Designing a minibinder against a cytochrome P450

The target is a cytochrome P450 from Agaricomycetes.

Target sequence: MDANEEGVIRRVAGVAYAAGSDTTAISLQNAILAMVVYPETQRKAQAELDVVVGNGRLPDFSDRDSLPYTEAFFREVLRWAPVTPLALVHATSSDDVYNEYFIPAGATVFGNSWAILHDDRTYKEPEKFNPDRFLHADGTLKDNFPISAFGFGRRICPGRHVAGASVWAAIASVLSMFDIGRARDEAGQEIPVDVEYTDGLLSHPLPFKCCISPRSVASIAIIQGSASA

Starting binder sequence: DDDEELEEEIDKELEKAEDLNDDDEEKIIIIKIPKKKFHKIFVYIIYKIFKAVNEAMDDDDDFKIMIQVWIIMNDDKVTLIFKISKKKN

The predicted pose of the binder on its target:
Amino acid sequence: MDANEEGVIRRVAGVAYAAGSDTTAISLQNAILAMVVYPETQRKAQAELDVVVGNGRLPDFSDRDSLPYTEAFFREVLRWAPVTPLALVHATSSDDVYNEYFIPAGATVFGNSWAILHDDRTYKEPEKFNPDRFLHADGTLKDNFPISAFGFGRRICPGRHVAGASVWAAIASVLSMFDIGRARDEAGQEIPVDVEYTDGLLSHPLPFKCCISPRSVASIAIIQGSASA
Amino acid sequence: DDDEELEEEIDKELEKAEDLNDDDEEKIIIIKIPKKKFHKIFVYIIYKIFKAVNEAMDDDDDFKIMIQVWIIMNDDKVTLIFKISKKKN
């Protein structure tokens, strides 16, 4: 193994570890951005949470199977703004032929998660945030989880189940407790939000503004009760 | 421990909001969070801000508190810049 190949392997291992920590933070940031830009999806998830969970407590994991729209929202966050748009899979161990192209041993193979998750043959209007793409007409979840958001093959993110559950819980809690809207200037006009991302191995939104307000007085009391318990 | 230090830093920054007392005054609060903790404590941070502002305002029915936030992702931290203002209804 020459020094260049060893350097690439070390960077890939470092990125996988860092992505575990950064993935959850960036996913919540992407969810908040989606709530700002697509407020109708926020309202639909909130309506579902109000029916299933109510206003007297925070959602928890026992609620998740009864929250198909909220689950679809979580899936759409992962599809819409993949944290690792060029997921790394591994170096090839032997020569190979793929679609009649020769691929030498030791080649680094990247999975293009962004291209898969934004393919308009699979996802109509892929740049739009639409949780309905993960739901049947009767509101039940499809079997189409966007797994490539976590990588490919044997290099798929090893912490994806724990990280996914943590991100889901954070999203559900935010939707339950807060209205997230566009920020306003001193004249009361909405400040435009550009949906733009950094370029690199990890992709996250450029800085953006939002307005946060509690959905009810009961929301404040729930948080206070949880802290004092 | 690290959680206790973070809560102390949050409380120190929240003291700035306690001085908000007229309708054209704004306060800026900056909270920096380790990335690994962001998803766990975001709701809690927003709650602490609303609690501190409501207690400081002693407020009645003529004003609404507006909280706006800039969310900035850095290499190892998430920076939240809060702009807290008092607006007439």

All structures and binding effects described here are predicted by computation, and none has been measured in a laboratory.

We begin with Glu26Tyr, in the binder's first strand, where the glutamate lies near another negative charge, the target's Glu186. The mutation appears to leave modeled binding unaffected. Tyrosine removes the like-charge pairing but finds no lasting contact of its own, which suggests that the repulsion costs little. The starting sequence remains our working design.

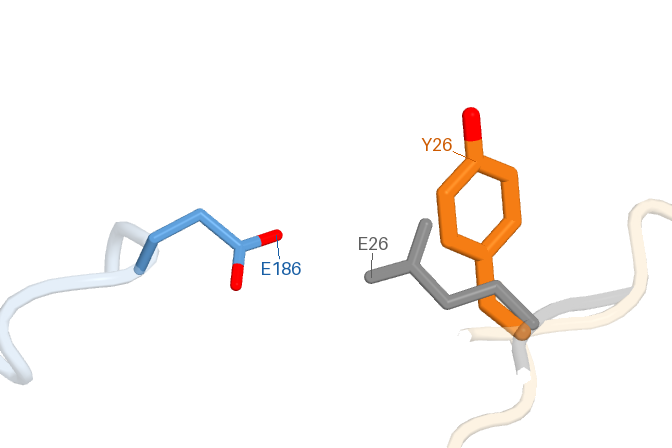
Glu26Tyr near the target's Glu186, with the old side chain in gray, the new one in orange and target residues in blue. Dashes in these pictures mark polar contacts in a single prediction; a bond that most other predictions lack is treated as absent in the text.

Val69Leu falls in the binder's second strand. The valine makes a backbone hydrogen bond with the target's Cys210 and rests against Cys210 and Ile212. Swap in leucine and predicted binding ends up much like that of the working design. The hydrogen bond survives, as it needs no particular side chain. Leucine leaves Ile212, but the binder's Ile67 picks up that contact, so the changes may cancel. Valine stays.

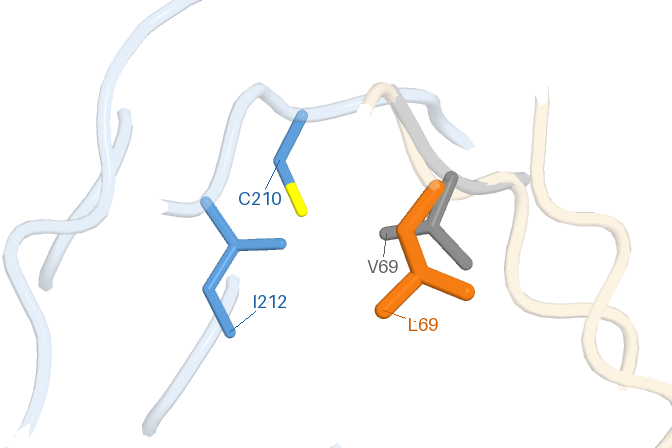
Val69Leu beside the target's Cys210 and Ile212.

Lys36Asn changes a residue in the binder's second helix that has no stable contact with the target. Set against the working design, the mutant is about equal in computed binding. Asparagine only grazes the target's Ser21, so this position probably contributes little with either residue. We keep lysine.

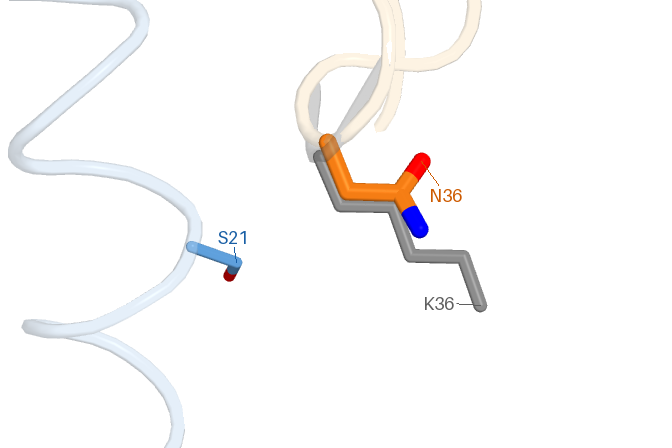
Lys36Asn near the target's Ser21.

Farther along that helix comes Tyr47Met. The tyrosine lies against Ile220, Ile223 and Gln224 in a target helix. The binder with methionine is expected to bind more avidly than the working design. Methionine contacts the target's Met177, Ile222 and Ile223, while the binder's Phe50 gains the target's Phe178 and its Lys51 reaches Ala227. A flexible, nonpolar chain may fit this greasy patch better than a rigid ring, letting its neighbors settle in too. This mutant becomes the working design.

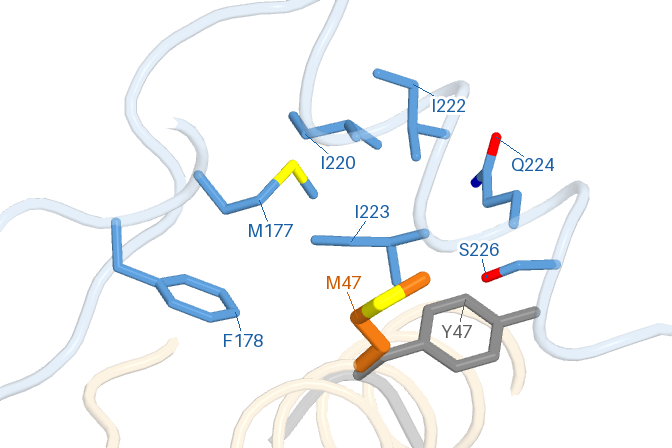
Tyr47Met among target residues including Met177, Ile220, Ile222, Ile223 and Gln224.

Phe38Leu, also in the second helix, replaces a ring that sits on the target's helical residues Ala25 and Leu28. In the model, this appears to impair binding. Leucine touches the same residues, but other contacts disappear: binder Lys35 with target Ala25, binder Gln68 with target Cys211, and the hydrogen bond from binder His39 to target Thr24. The larger ring may help seat the whole helix, and we retain it.

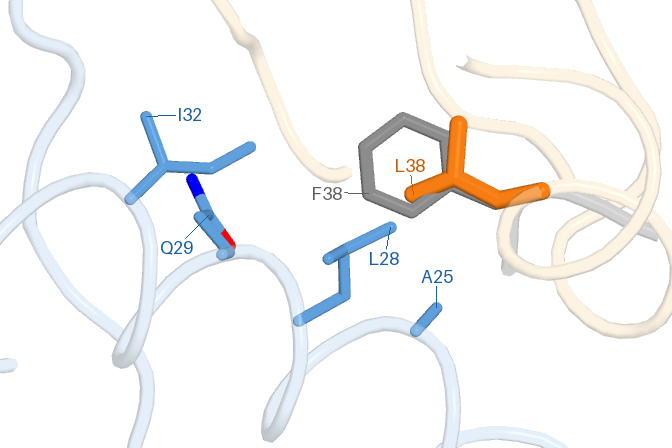
Phe38Leu with the target's Ala25, Leu28, Gln29 and Ile32.

Phe38Ile tests a side chain that branches closer to the backbone on that same Ala25 and Leu28 surface. With isoleucine swapped in, the design ends up a weaker predicted binder. Isoleucine reaches only the target's Ala25, and the binder's His39 again loses its hydrogen bond to Thr24. Being hydrophobic is apparently not enough here, and size and shape seem to matter too. Phenylalanine stays.

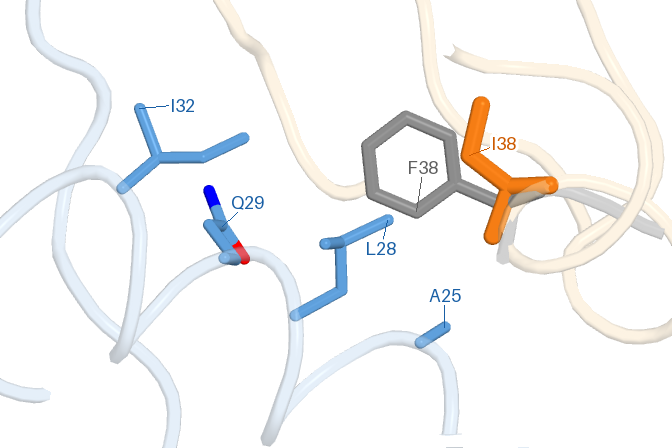
Phe38Ile with the target's Ala25, Leu28, Gln29 and Ile32.

Phe38Gln puts an amide where the ring meets the target's Ala25 and Leu28. Compared with the working design, its computed binding is far inferior. No reliable bound arrangement emerges, so we cannot describe new contacts. Glutamine probably adds the cost of burying a polar group to the loss of the ring, which would explain why it fares worse than leucine or isoleucine. We discard it.

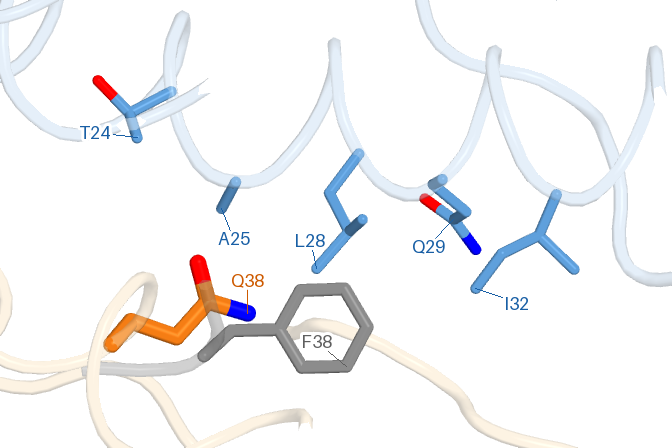
Phe38Gln with the target's Thr24, Ala25, Leu28, Gln29 and Ile32.

Gln68Leu returns us to the binder's second strand. The glutamine touches the target's Ala183 and Cys211 and hydrogen bonds to the backbone of Arg184, in a target loop. The leucine mutant is predicted to bind less avidly than the working design. It keeps Ala183 and adds Lys209, but gives up Cys211 and the hydrogen bond. A hydrocarbon side chain cannot replace that bond, which is a likely reason for the decline. Glutamine stays.

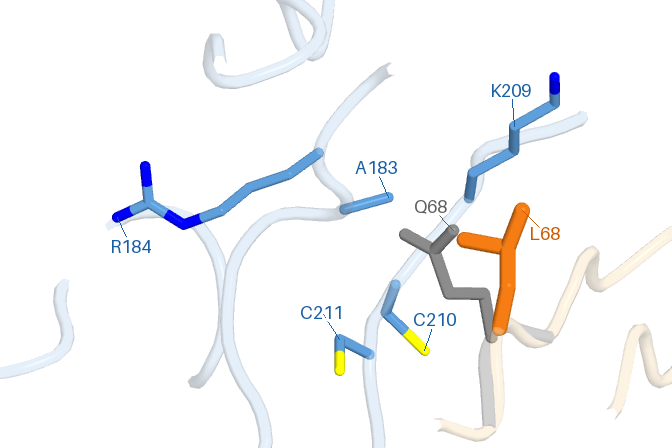
Gln68Leu with the target's Ala183, Arg184, Lys209, Cys210 and Cys211.

Lys35Pro alters a residue of the binder's second helix that forms a salt bridge with the target's Asp22 and touches Ala25. Modeling the proline appears to leave binding about where it was. It makes only glancing contact with the target's Ser21, Asp22 and Ala25. The salt bridge thus seems dispensable, perhaps because water competes for charges at the rim of an interface. With nothing gained, we keep lysine.

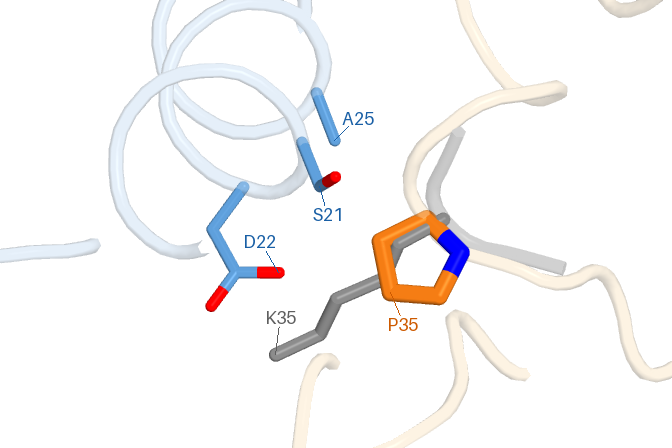
Lys35Pro near the target's Ser21, Asp22 and Ala25.

Val43Leu enlarges a side chain in the same helix that nestles against the target's Ser173, Val174 and Phe178. Make the swap and the mutant is expected to bind about as well as the working design. Leucine keeps Phe178 and trades the others for the target's Leu58. The binder's Lys51 gains a hydrogen bond to the backbone of target Gln224, while its Lys35 loses Ala25 and its Met47 loses Met177. These shifts appear to balance, and valine stays.

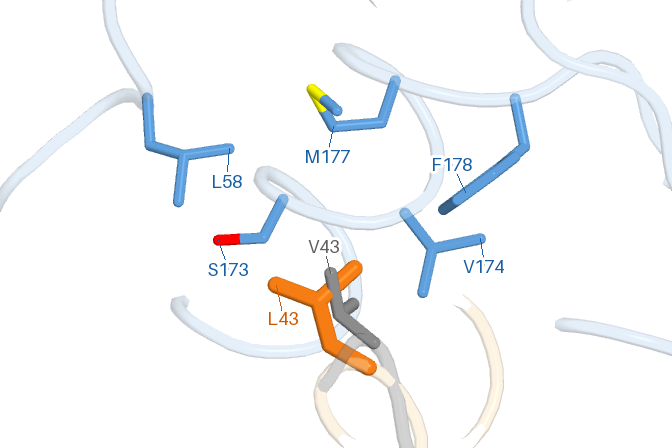
Val43Leu with the target's Leu58, Ser173, Val174, Met177 and Phe178.

Gln68Met revisits the glutamine that touches the target's Ala183 and Cys211 and bonds to the Arg184 backbone. Set against the working design, this mutant shows inferior predicted binding. Methionine keeps only Ala183, although the binder's Phe42 gains the target's Ile212. Both substitutions at position 68 lose the hydrogen bond and the Cys211 contact. Since methionine is close to glutamine in length, the amide itself is probably what matters, and we retain it.

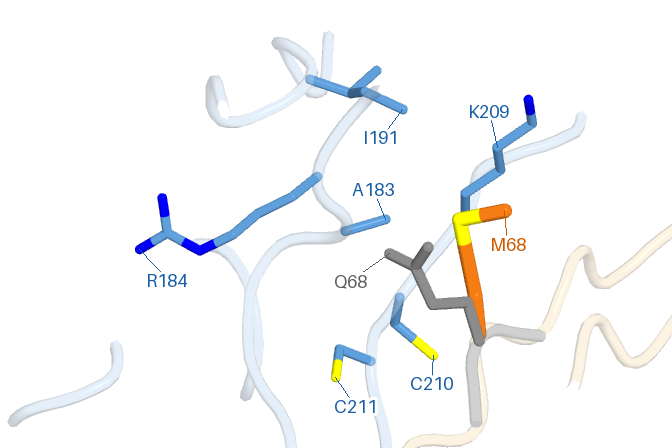
Gln68Met with target residues including Ala183, Arg184 and Cys211.

Phe42Glu replaces a ring in the binder's second helix that is surrounded by the target's Leu28, Ile32 and Val174. The glutamate mutant should, by prediction, bind far less avidly than the working design. The model cannot place it on the target with confidence. The likely explanation is that a charged group must shed its water to enter this nonpolar site and gets little in return. Phenylalanine stays.

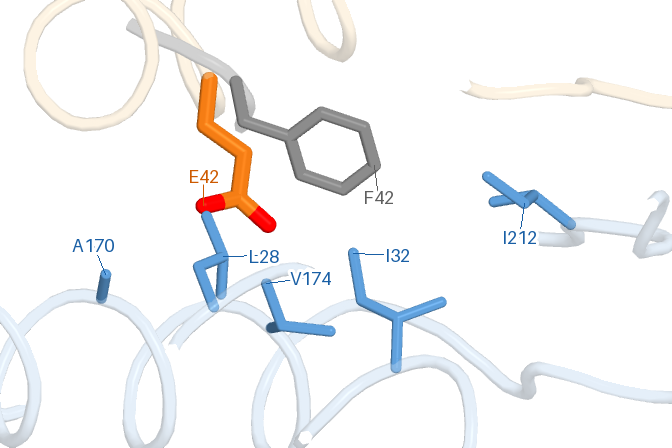
Phe42Glu laid onto the earlier design's pose, with the target's Leu28, Ile32, Ala170, Val174 and Ile212.

Trp70Glu is in the binder's second strand, where tryptophan lies across the target's Pro207, Phe208 and Lys209. Here the modeled mutation appears to enhance binding. Glutamate touches only Lys209. Elsewhere, the binder's Met47 loses the target's Met177, and its Glu26 comes close to the like-charged Glu186. These contacts do not readily explain the gain. A negative charge may suit the neighborhood of Lys209, although no salt bridge is seen. The working design is now Tyr47Met/Trp70Glu.

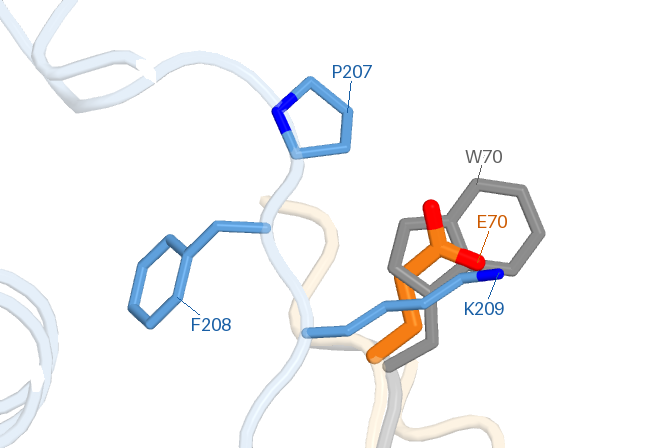
Trp70Glu with the target's Pro207, Phe208 and Lys209.

Val69Leu is now tested next to the new glutamate. In this background the valine touches the target's Ile212 and keeps its backbone hydrogen bond with Cys210. Swap in leucine and computed binding again ends up about level with the working design. The bond persists, leucine leans on Cys210, and the binder's Ile67 takes over Ile212. Binder Gln68 loses target Cys211, and binder Ile71 no longer packs against target Phe208. The strand seems to accommodate either residue, and we keep valine.

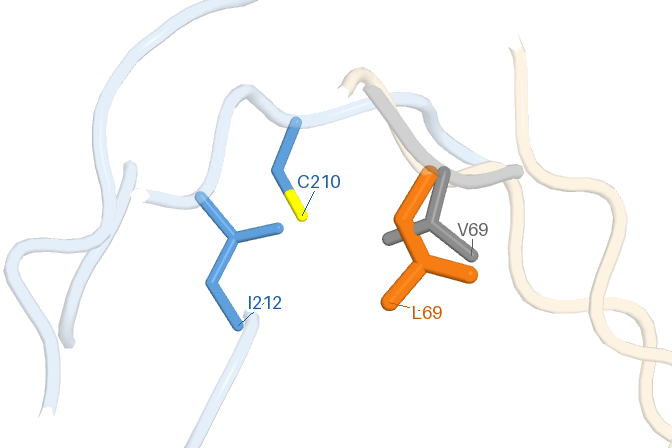
Val69Leu in the Tyr47Met/Trp70Glu background, beside the target's Cys210 and Ile212.

Ile46Trp changes a residue of the binder's second helix that fits against the target's Phe178 and Ile212. Set against the working design, its predicted binding is far inferior. Tryptophan touches the same residues, but earlier in the helix, binder Lys35 loses target Ala25 and binder His39 loses target Leu28 and Ser166. The bulky ring probably acts as a wedge, lifting that end of the helix away. Isoleucine stays.

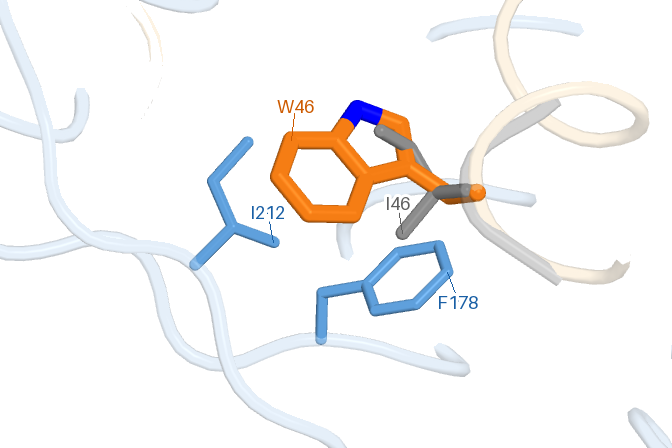
Ile46Trp beside the target's Phe178 and Ile212.

The best design overall is therefore Tyr47Met/Trp70Glu, which is predicted to bind far better than the starting sequence and has a confidently modeled interface.

Final binder sequence: DDDEELEEEIDKELEKAEDLNDDDEEKIIIIKIPKKKFHKIFVYIIMKIFKAVNEAMDDDDDFKIMIQVEIIMNDDKVTLIFKISKKKN

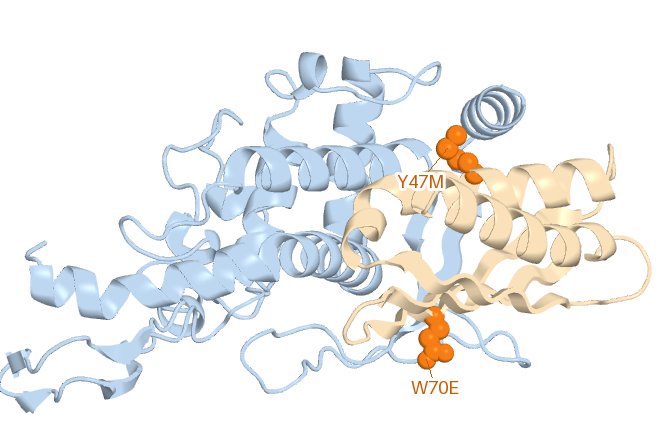
The final complex, with the target in pale blue, the binder in pale orange and the side chains that differ from the start as orange spheres.

The predictions favor a binder that lays a closely fitted hydrophobic helix on this target and pairs a strand beside it. On the helix, they favor phenylalanine at 38, over the target's Ala25 and Leu28, and at 42, among Leu28, Ile32 and Val174. Position 46 suits a medium aliphatic residue such as isoleucine against Phe178 and Ile212. Position 47 prefers methionine to tyrosine near Ile222 and Ile223, while 43 accepts valine or leucine. The binder's His39 and Phe50 extend this face, though neither was mutated.

On the strand, binder residues 67, 69 and 71 make backbone hydrogen bonds with the target's Ile212, Cys210 and Phe208. The models favor glutamine at 68, where it can bond to the Arg184 backbone, and glutamate over tryptophan at 70, next to Lys209. Position 69 takes valine or leucine, and binder positions 26, 35 and 36 are indifferent to the substitutions tried.

The predictions argue against smaller aliphatic or polar residues at 38, a negative charge at 42, a bulky ring at 46 and nonpolar replacements at 68. Notice that glutamate fares very poorly at 42 yet helps at 70, and that tryptophan is the less favored choice at both 46 and 70. In these models, the target rewards side chains whose size and polarity match the particular spot, more than it rewards extra hydrophobic surface.